Side-chain swaps in a minibinder for heme exporter protein A

The target is heme exporter protein A from Pseudofulvimonas gallinarii.

Target sequence: MAGLNSELPPLLVTRGLAFGYDEHGMFRDLDLCLRPGTGLVLCGSNGSGKSTLLRLLAGLLLPDSGSIERAIEHTTGEPVALAWHGHHLGLKTGLSVIENLRWSGGMHERRRRMTPASALETVGLDGFEHVPTRELSAGQRKRVALARLLLSPAPLWLLDEPYANLDPRGAQLVDRLIGHHLRNGGSVVLSVHRPDQAAFEGPRQLLDLDALP

Starting binder sequence: MFREILEEAERDAEAEREEYKDDPDKAVRILEHHIRELAELIKEAGPNPTEEQKKRLLKIAISIAAAFKDLGSISEDEYEELKEEYKRRMSR

Structure prediction before any mutation:
């Protein structure tokens, strides 16, 4: 019951957020509120600012004005963790699948939601643990990156075009991973070209960056 | 002058890496602390940060970006592009 209450504190809030690469600006006065168990789907044309907004939310870009706040973990005093999944997969091509998972996404063994073996099974790469990543297809490399995301304990996911360059089976995998994450009280911000690309289950908000003033 | 601040920020980030390279839980906590510091300083500074605030913003941003790079979340090229963007913003 408590996990379904809309009065739970938001995981991520922006207030009056403004940013631009030049004097024309890209965002002004952008207010966002992302609650536990919900998704925020960013859509819009290329150049509308989807990746830029994700980078702002991740702390990789500095806003011109406004604020970006994440919920504070009471026991540590730090913001809730975030996990980033972008165009760069971050895989060392000379390392095996399992070696990549242990370093880049599996450093938090005691706090992981699942084992590396289970994550690989979930993404359809069981049995590939010792294969060098340079020998994988592009789709298989993306599945390794998704397994890394699963290993993260982060309740907040920031995903830049997670459906890009996937066949229908891969897109369904992304939908299942997001749906499961939301059911467990996590949240996600993700970018898509079209709203219908995101078919995951769970509550969502849509933000069309082309429709901003 | 800005180049010296950038170099200092990178040295600080490298030293911080030595603190967490063998402790992934500490790495995540340090990153999350920097993100909090960034958010608080942005809110405090508003649209016209002082030169002291600009220096602090840059150092925090570099620490965040370096951690993302070390975790494999962004590429070395992407890290360099972010540094150039920080440089442009601090020059405005």

Every structure and binding effect described here is predicted by computation rather than measured.

Q: What does A61L/F68Y do to the starting binder in round 1?

A: It is predicted to boost binding. Binder Ala61 only grazes target Leu62, whereas the longer leucine packs against target Leu61. Binder Phe68 lies against target Ala58, Leu60 and Trp84. Tyrosine keeps Ala58 and Leu60, trades Trp84 for Leu82 and adds a hydrogen bond to the Ala58 backbone. Either the fuller nonpolar packing or the new bond could explain the gain. This design becomes the reference, the running best on which further swaps are made.

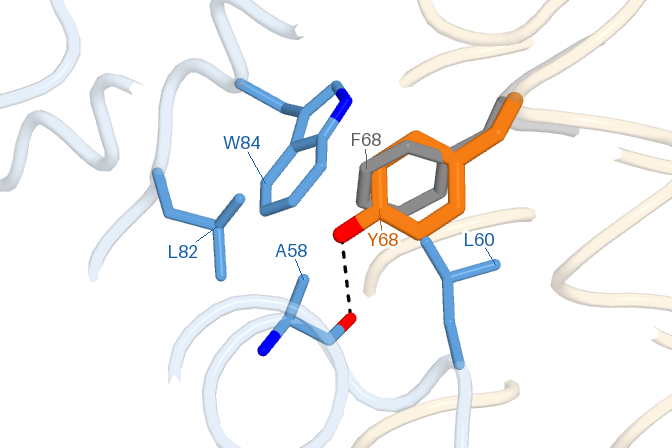
F68Y beside target Ala58, Leu60, Leu82 and Trp84, with the old side chain gray, the new one orange and the target blue. Only one of the repeated predictions is pictured each time, with dashes for its possible hydrogen bonds; a bond that most other predictions lack is treated as absent in the text.

Q: How does A65I/Y68V fare in round 2?

A: It ranks far worse, and the reference stands. Binder position 65 merely brushes target Leu60 as either alanine or isoleucine. Valine at binder position 68 holds no steady contact, giving up the tyrosine's packing and its bond to target Ala58. That loss is a plausible cause, though isoleucine may contribute.

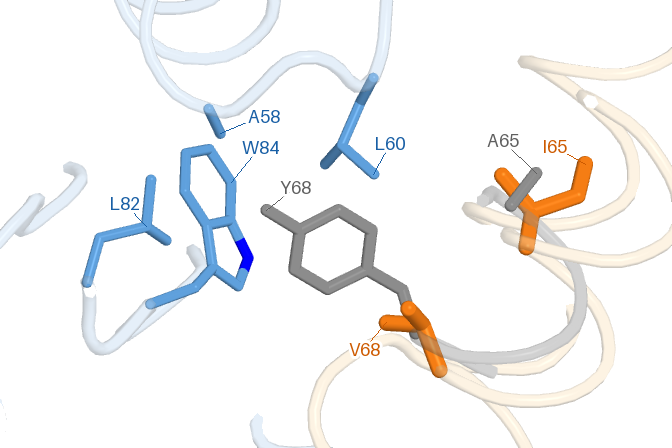
Y68V and A65I with target Ala58, Leu60, Leu82 and Trp84.

Q: What comes of I64V in round 3?

A: The swap is predicted to be tolerated, with no real change, and is not kept. Binder Ile64 rests on target Gly59, while the shorter valine only skims Ala58, Gly59 and Leu60. Close packing here seems to count for little.

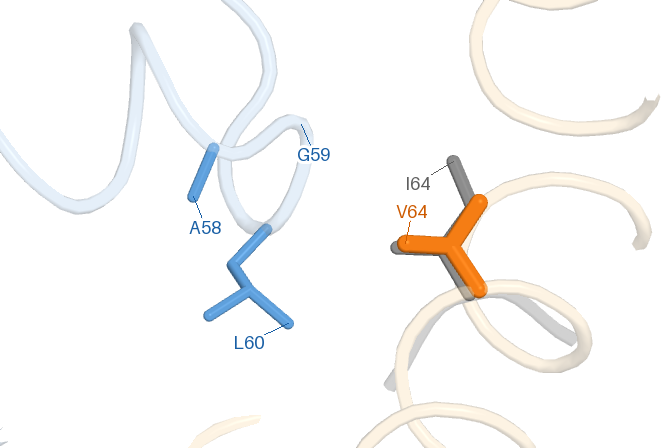
I64V near target Ala58, Gly59 and Leu60.

Q: Where does P24V/E85I rank in round 4?

A: About level with the reference, which stays. Binder Pro24 packs against target Trp103 and Met107, but valine makes only glancing contact with Trp103 and Ser104. At binder position 85, isoleucine keeps the glutamate's contact with target Tyr21 and adds Leu61. A loss and a gain may cancel, or neither may matter much.

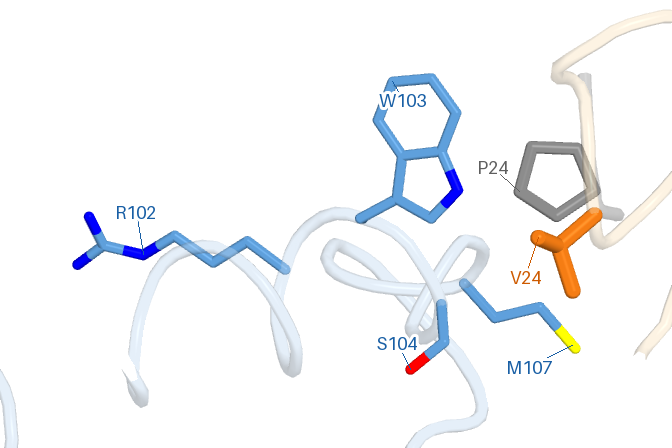
P24V with target Arg102, Trp103, Ser104 and Met107.

Q: What happens with P24E/A65D in round 5?

A: The pair is predicted to diminish binding sharply and is dropped. The binder can no longer be placed reliably on the target, so its new contacts are unknown. Both swaps put a negative charge near nonpolar target residues: Trp103 and Met107 for binder Pro24, and Leu60 for binder Ala65. Shielding either charge from water could be costly.

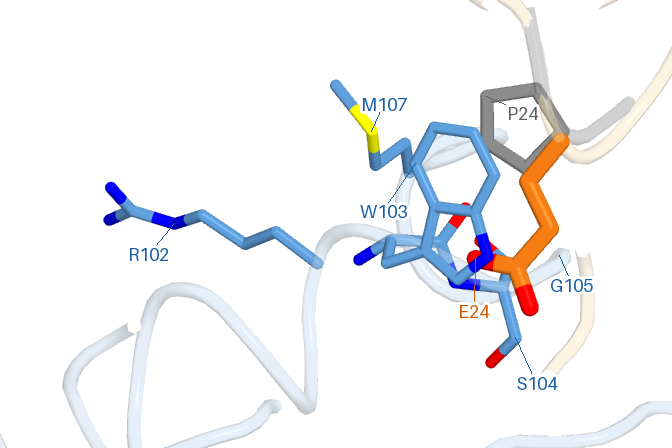
P24E, laid onto the earlier design's pose, with target Arg102, Trp103, Ser104, Gly105 and Met107.

Q: What is the effect of E81Y in round 6?

A: Predicted binding is essentially unchanged, and so the reference remains. Binder Glu81 hardly reaches target Arg55. Tyrosine instead forms a hydrogen bond with target Tyr21, while binder Glu78 stops packing against Arg55. The new bond may simply replace one with water.

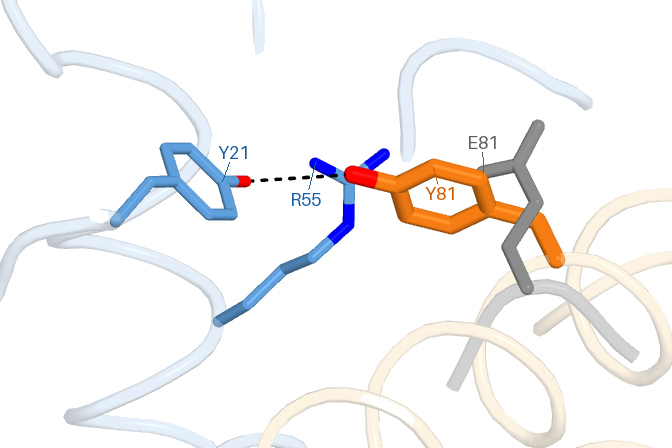
E81Y with target Tyr21 and Arg55.

Q: How does Y68L/R89F compare in round 7?

A: It ranks worse and is set aside. Leucine at binder position 68 has only slight contact with target Leu60 and cannot make the tyrosine's bond to Ala58. Binder Arg89 lies against target Phe19, bonds to the Gly20 backbone and forms a salt bridge with Asp64. Phenylalanine exchanges all this for packing on target Leu62. Both positions lose polar links, so either could be responsible.

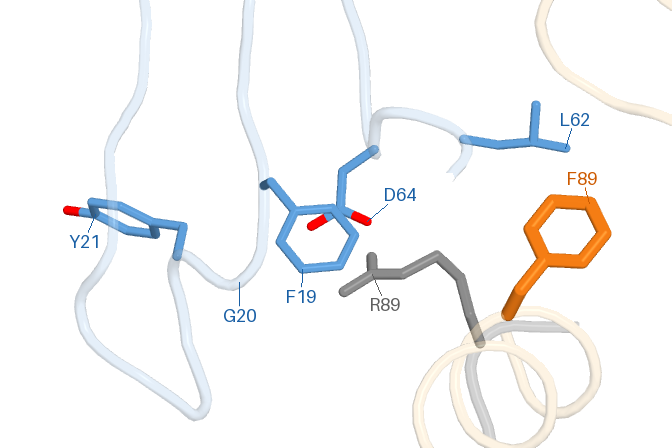
R89F with target Phe19, Gly20, Tyr21, Leu62 and Asp64.

Q: What does round 8 show for I64Q/E85F?

A: The pair is predicted to be damaging, so the reference holds. Glutamine at binder position 64 replaces packing on target Gly59 with a hydrogen bond to its backbone. Phenylalanine at binder position 85 extends from target Tyr21 to Phe19 and Leu61. However, binder Leu38, Ile42 and Leu57 each lose a contact along the target's Gly59 to Pro63 loop, and new contacts with Leu62 may not make up for that.

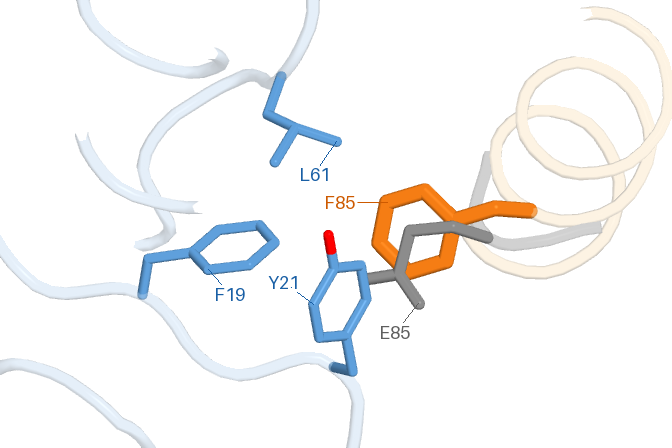
E85F with target Phe19, Tyr21 and Leu61.

Q: How does round 9 go with L38Y/R92Y?

A: This variant ranks worse and is not adopted. Binder Leu38 sits on target Gly59, whereas tyrosine covers Leu61, Leu62 and Pro63 and bonds to the backbone of both leucines. Binder Arg92 has a salt bridge with target Asp64 and a bond to the Tyr21 backbone, but its replacement finds no lasting partner. Losing the charge pair may outweigh the added contacts, or the ring at 38 may fit poorly.

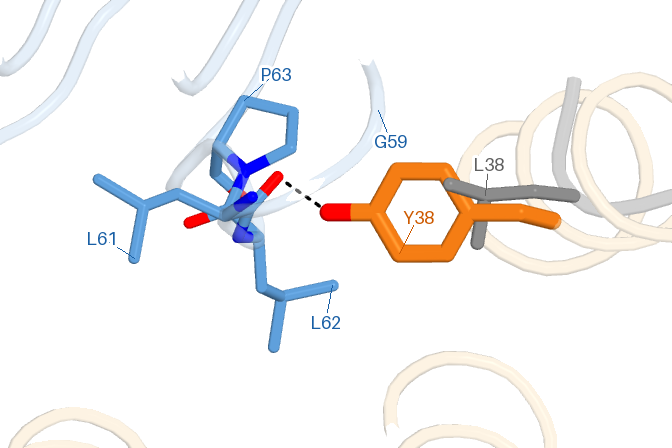
L38Y with target Gly59, Leu61, Leu62 and Pro63.

Q: What follows from D23E/L61Y in round 10?

A: It is predicted to diminish binding greatly, leaving the reference in place. Either acid at binder position 23 scarcely meets target Trp103. Binder Leu61 packs on target Leu61, while tyrosine spreads across Gly59 to Leu62 and bonds to the Leu61 and Leu62 backbone. Binder Ile64 and Ile74 lose their contacts with target Gly59 and Leu60, suggesting that the bulky ring displaces other packing.

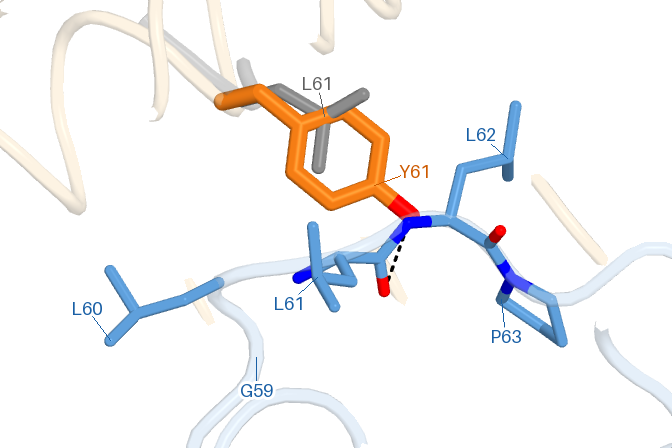
L61Y with target Gly59, Leu60, Leu61, Leu62 and Pro63.

Q: What does S75D/E85H bring in round 11?

A: The pair is predicted to be advantageous and becomes the reference. Binder Ser75 is only just in touch with target His88, while aspartate packs against it and forms a hydrogen bond, a natural pairing for an acid and a histidine. Binder His85 adds target Phe19 and Leu61 to the glutamate's Tyr21 contact. Phenylalanine reaches the same residues in round 8, so that coverage alone does not ensure a gain, and the credit cannot be divided.

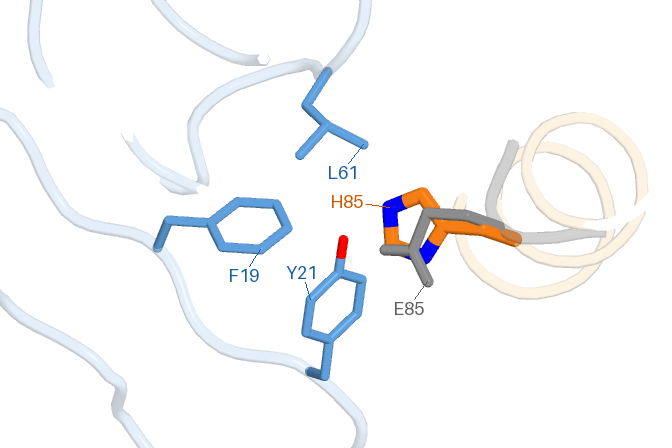
E85H with target Phe19, Tyr21 and Leu61.

Q: What is the result of M90I in round 12?

A: It ranks about the same and is not carried forward. Methionine and isoleucine at binder position 90 both just brush target Leu62, so little changes locally. Elsewhere, binder Asp25 comes near the like-charged target Glu109, with no evident net cost.

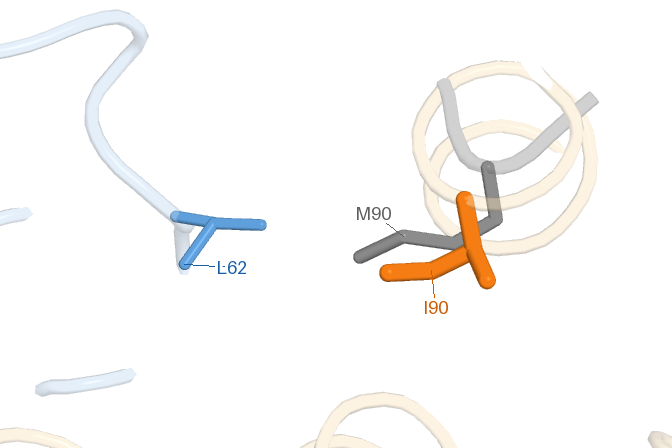
M90I beside target Leu62.

Q: How does Y68F/H85Y perform in round 13?

A: It ranks worse, and the reference is retained. Binder Phe68 packs on target Ala58, Leu60 and Trp84, as tyrosine does in this reference, but lacks the hydroxyl that bonds to Ala58. Binder Tyr85 keeps the histidine's partners and adds a bond to the target Leu62 backbone. Binder Glu32 also loses its links to target Arg70 and Leu82. The missing hydroxyl is a reasonable suspect, though it is not tested alone.

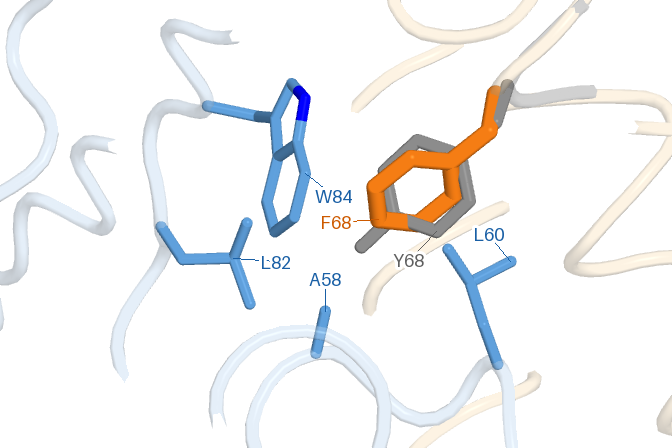
Y68F with target Ala58, Leu60, Leu82 and Trp84.

Q: What about L61Y/Y86F in round 14?

A: The pair is predicted to be very damaging and is discarded. Binder Leu61 lightly touches the target's Gly59 to Leu62 stretch, whereas tyrosine presses on Leu60 to Leu62 and bonds to the Leu62 backbone. Binder Phe86 loses the tyrosine's bond to the target Leu60 backbone and most of its packing there. As in round 10, binder Ile64 leaves target Gly59, again suggesting crowding by Tyr61, although the lost bond may also matter.

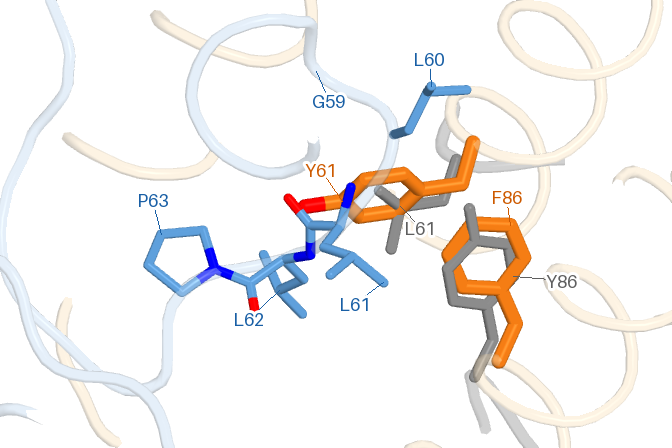
L61Y and Y86F with target Gly59, Leu60, Leu61, Leu62 and Pro63.

Q: What does D22E do in round 15?

A: It is predicted to leave binding much as it is, and the reference stays. Binder Asp22 only grazes target Trp103, and glutamate has no consistent contact. The charge is conserved, and this loop position appears peripheral.

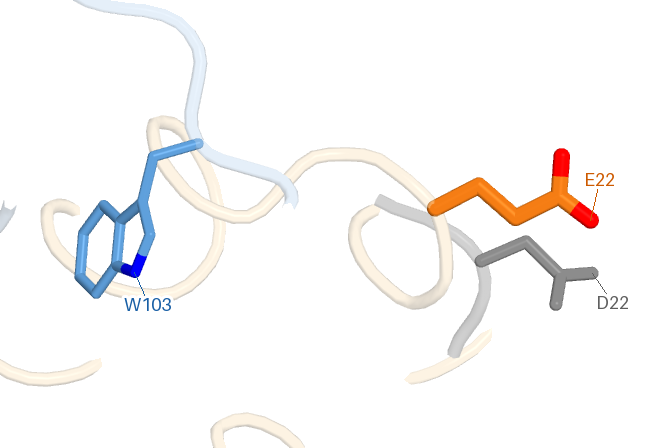
D22E near target Trp103.

Q: How does A39F turn out in round 16?

A: The swap is predicted to boost binding and becomes the reference. Binder Ala39 hardly reaches target Ile68, while phenylalanine packs against both Ile68 and Gly59. The ring probably fills nonpolar space that alanine leaves empty. Binder Asp25 also gains a bond to the target Gly106 backbone.

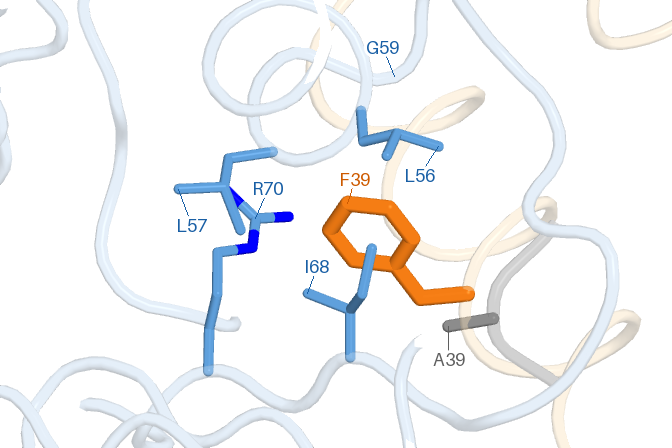
A39F with target Leu56, Leu57, Gly59, Ile68 and Arg70.

Q: Which design is best overall?

A: The one carrying A39F/A61L/F68Y/S75D/E85H. It ranks far better than the start, and its interface is predicted with confidence.

Final binder sequence: MFREILEEAERDAEAEREEYKDDPDKAVRILEHHIRELFELIKEAGPNPTEEQKKRLLKILISIAAAYKDLGSIDEDEYEELKEHYKRRMSR

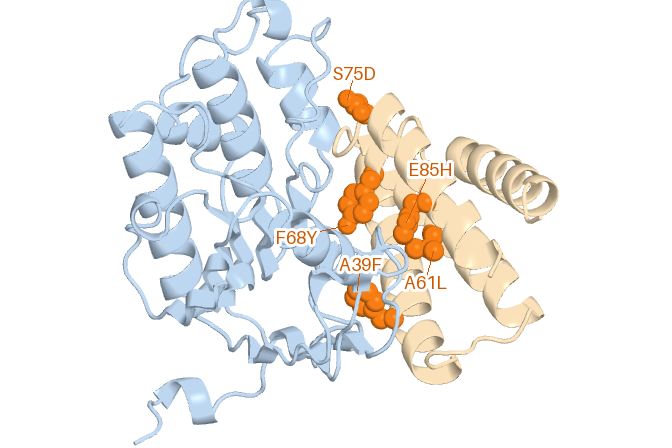
The final complex, with the target pale blue, the binder pale orange and the side chains that differ from the start as orange spheres.

Q: What does this target want from a binder?

A: The predictions favor nonpolar cover over the target's Ala58 to Pro63 stretch, supplied by binder Leu38, Ile42, Leu57, Ile64 and a large ring at 39, the only gain traced to a single swap. They favor leucine at binder position 61, and tyrosines at 68 and 86 that both pack and bond to the target backbone at Ala58 and Leu60.

Around this core, the best design pairs binder Asp75 with target His88 and binder His85 with target Phe19 and Tyr21. Its salt bridges include binder Arg89 to target Asp64, binder Glu32 to target Arg70 and binder Glu78 to target Arg55. The single swaps at binder positions 22, 64, 81 and 90 make little predicted difference.

The predictions argue against tyrosine at binder position 61, removing the hydroxyl at 68 or 86, replacing the arginines at 89 or 92 with aromatic rings, and placing acids at 24 and 65 together. Each warning comes from paired swaps, so the individual causes remain inferences.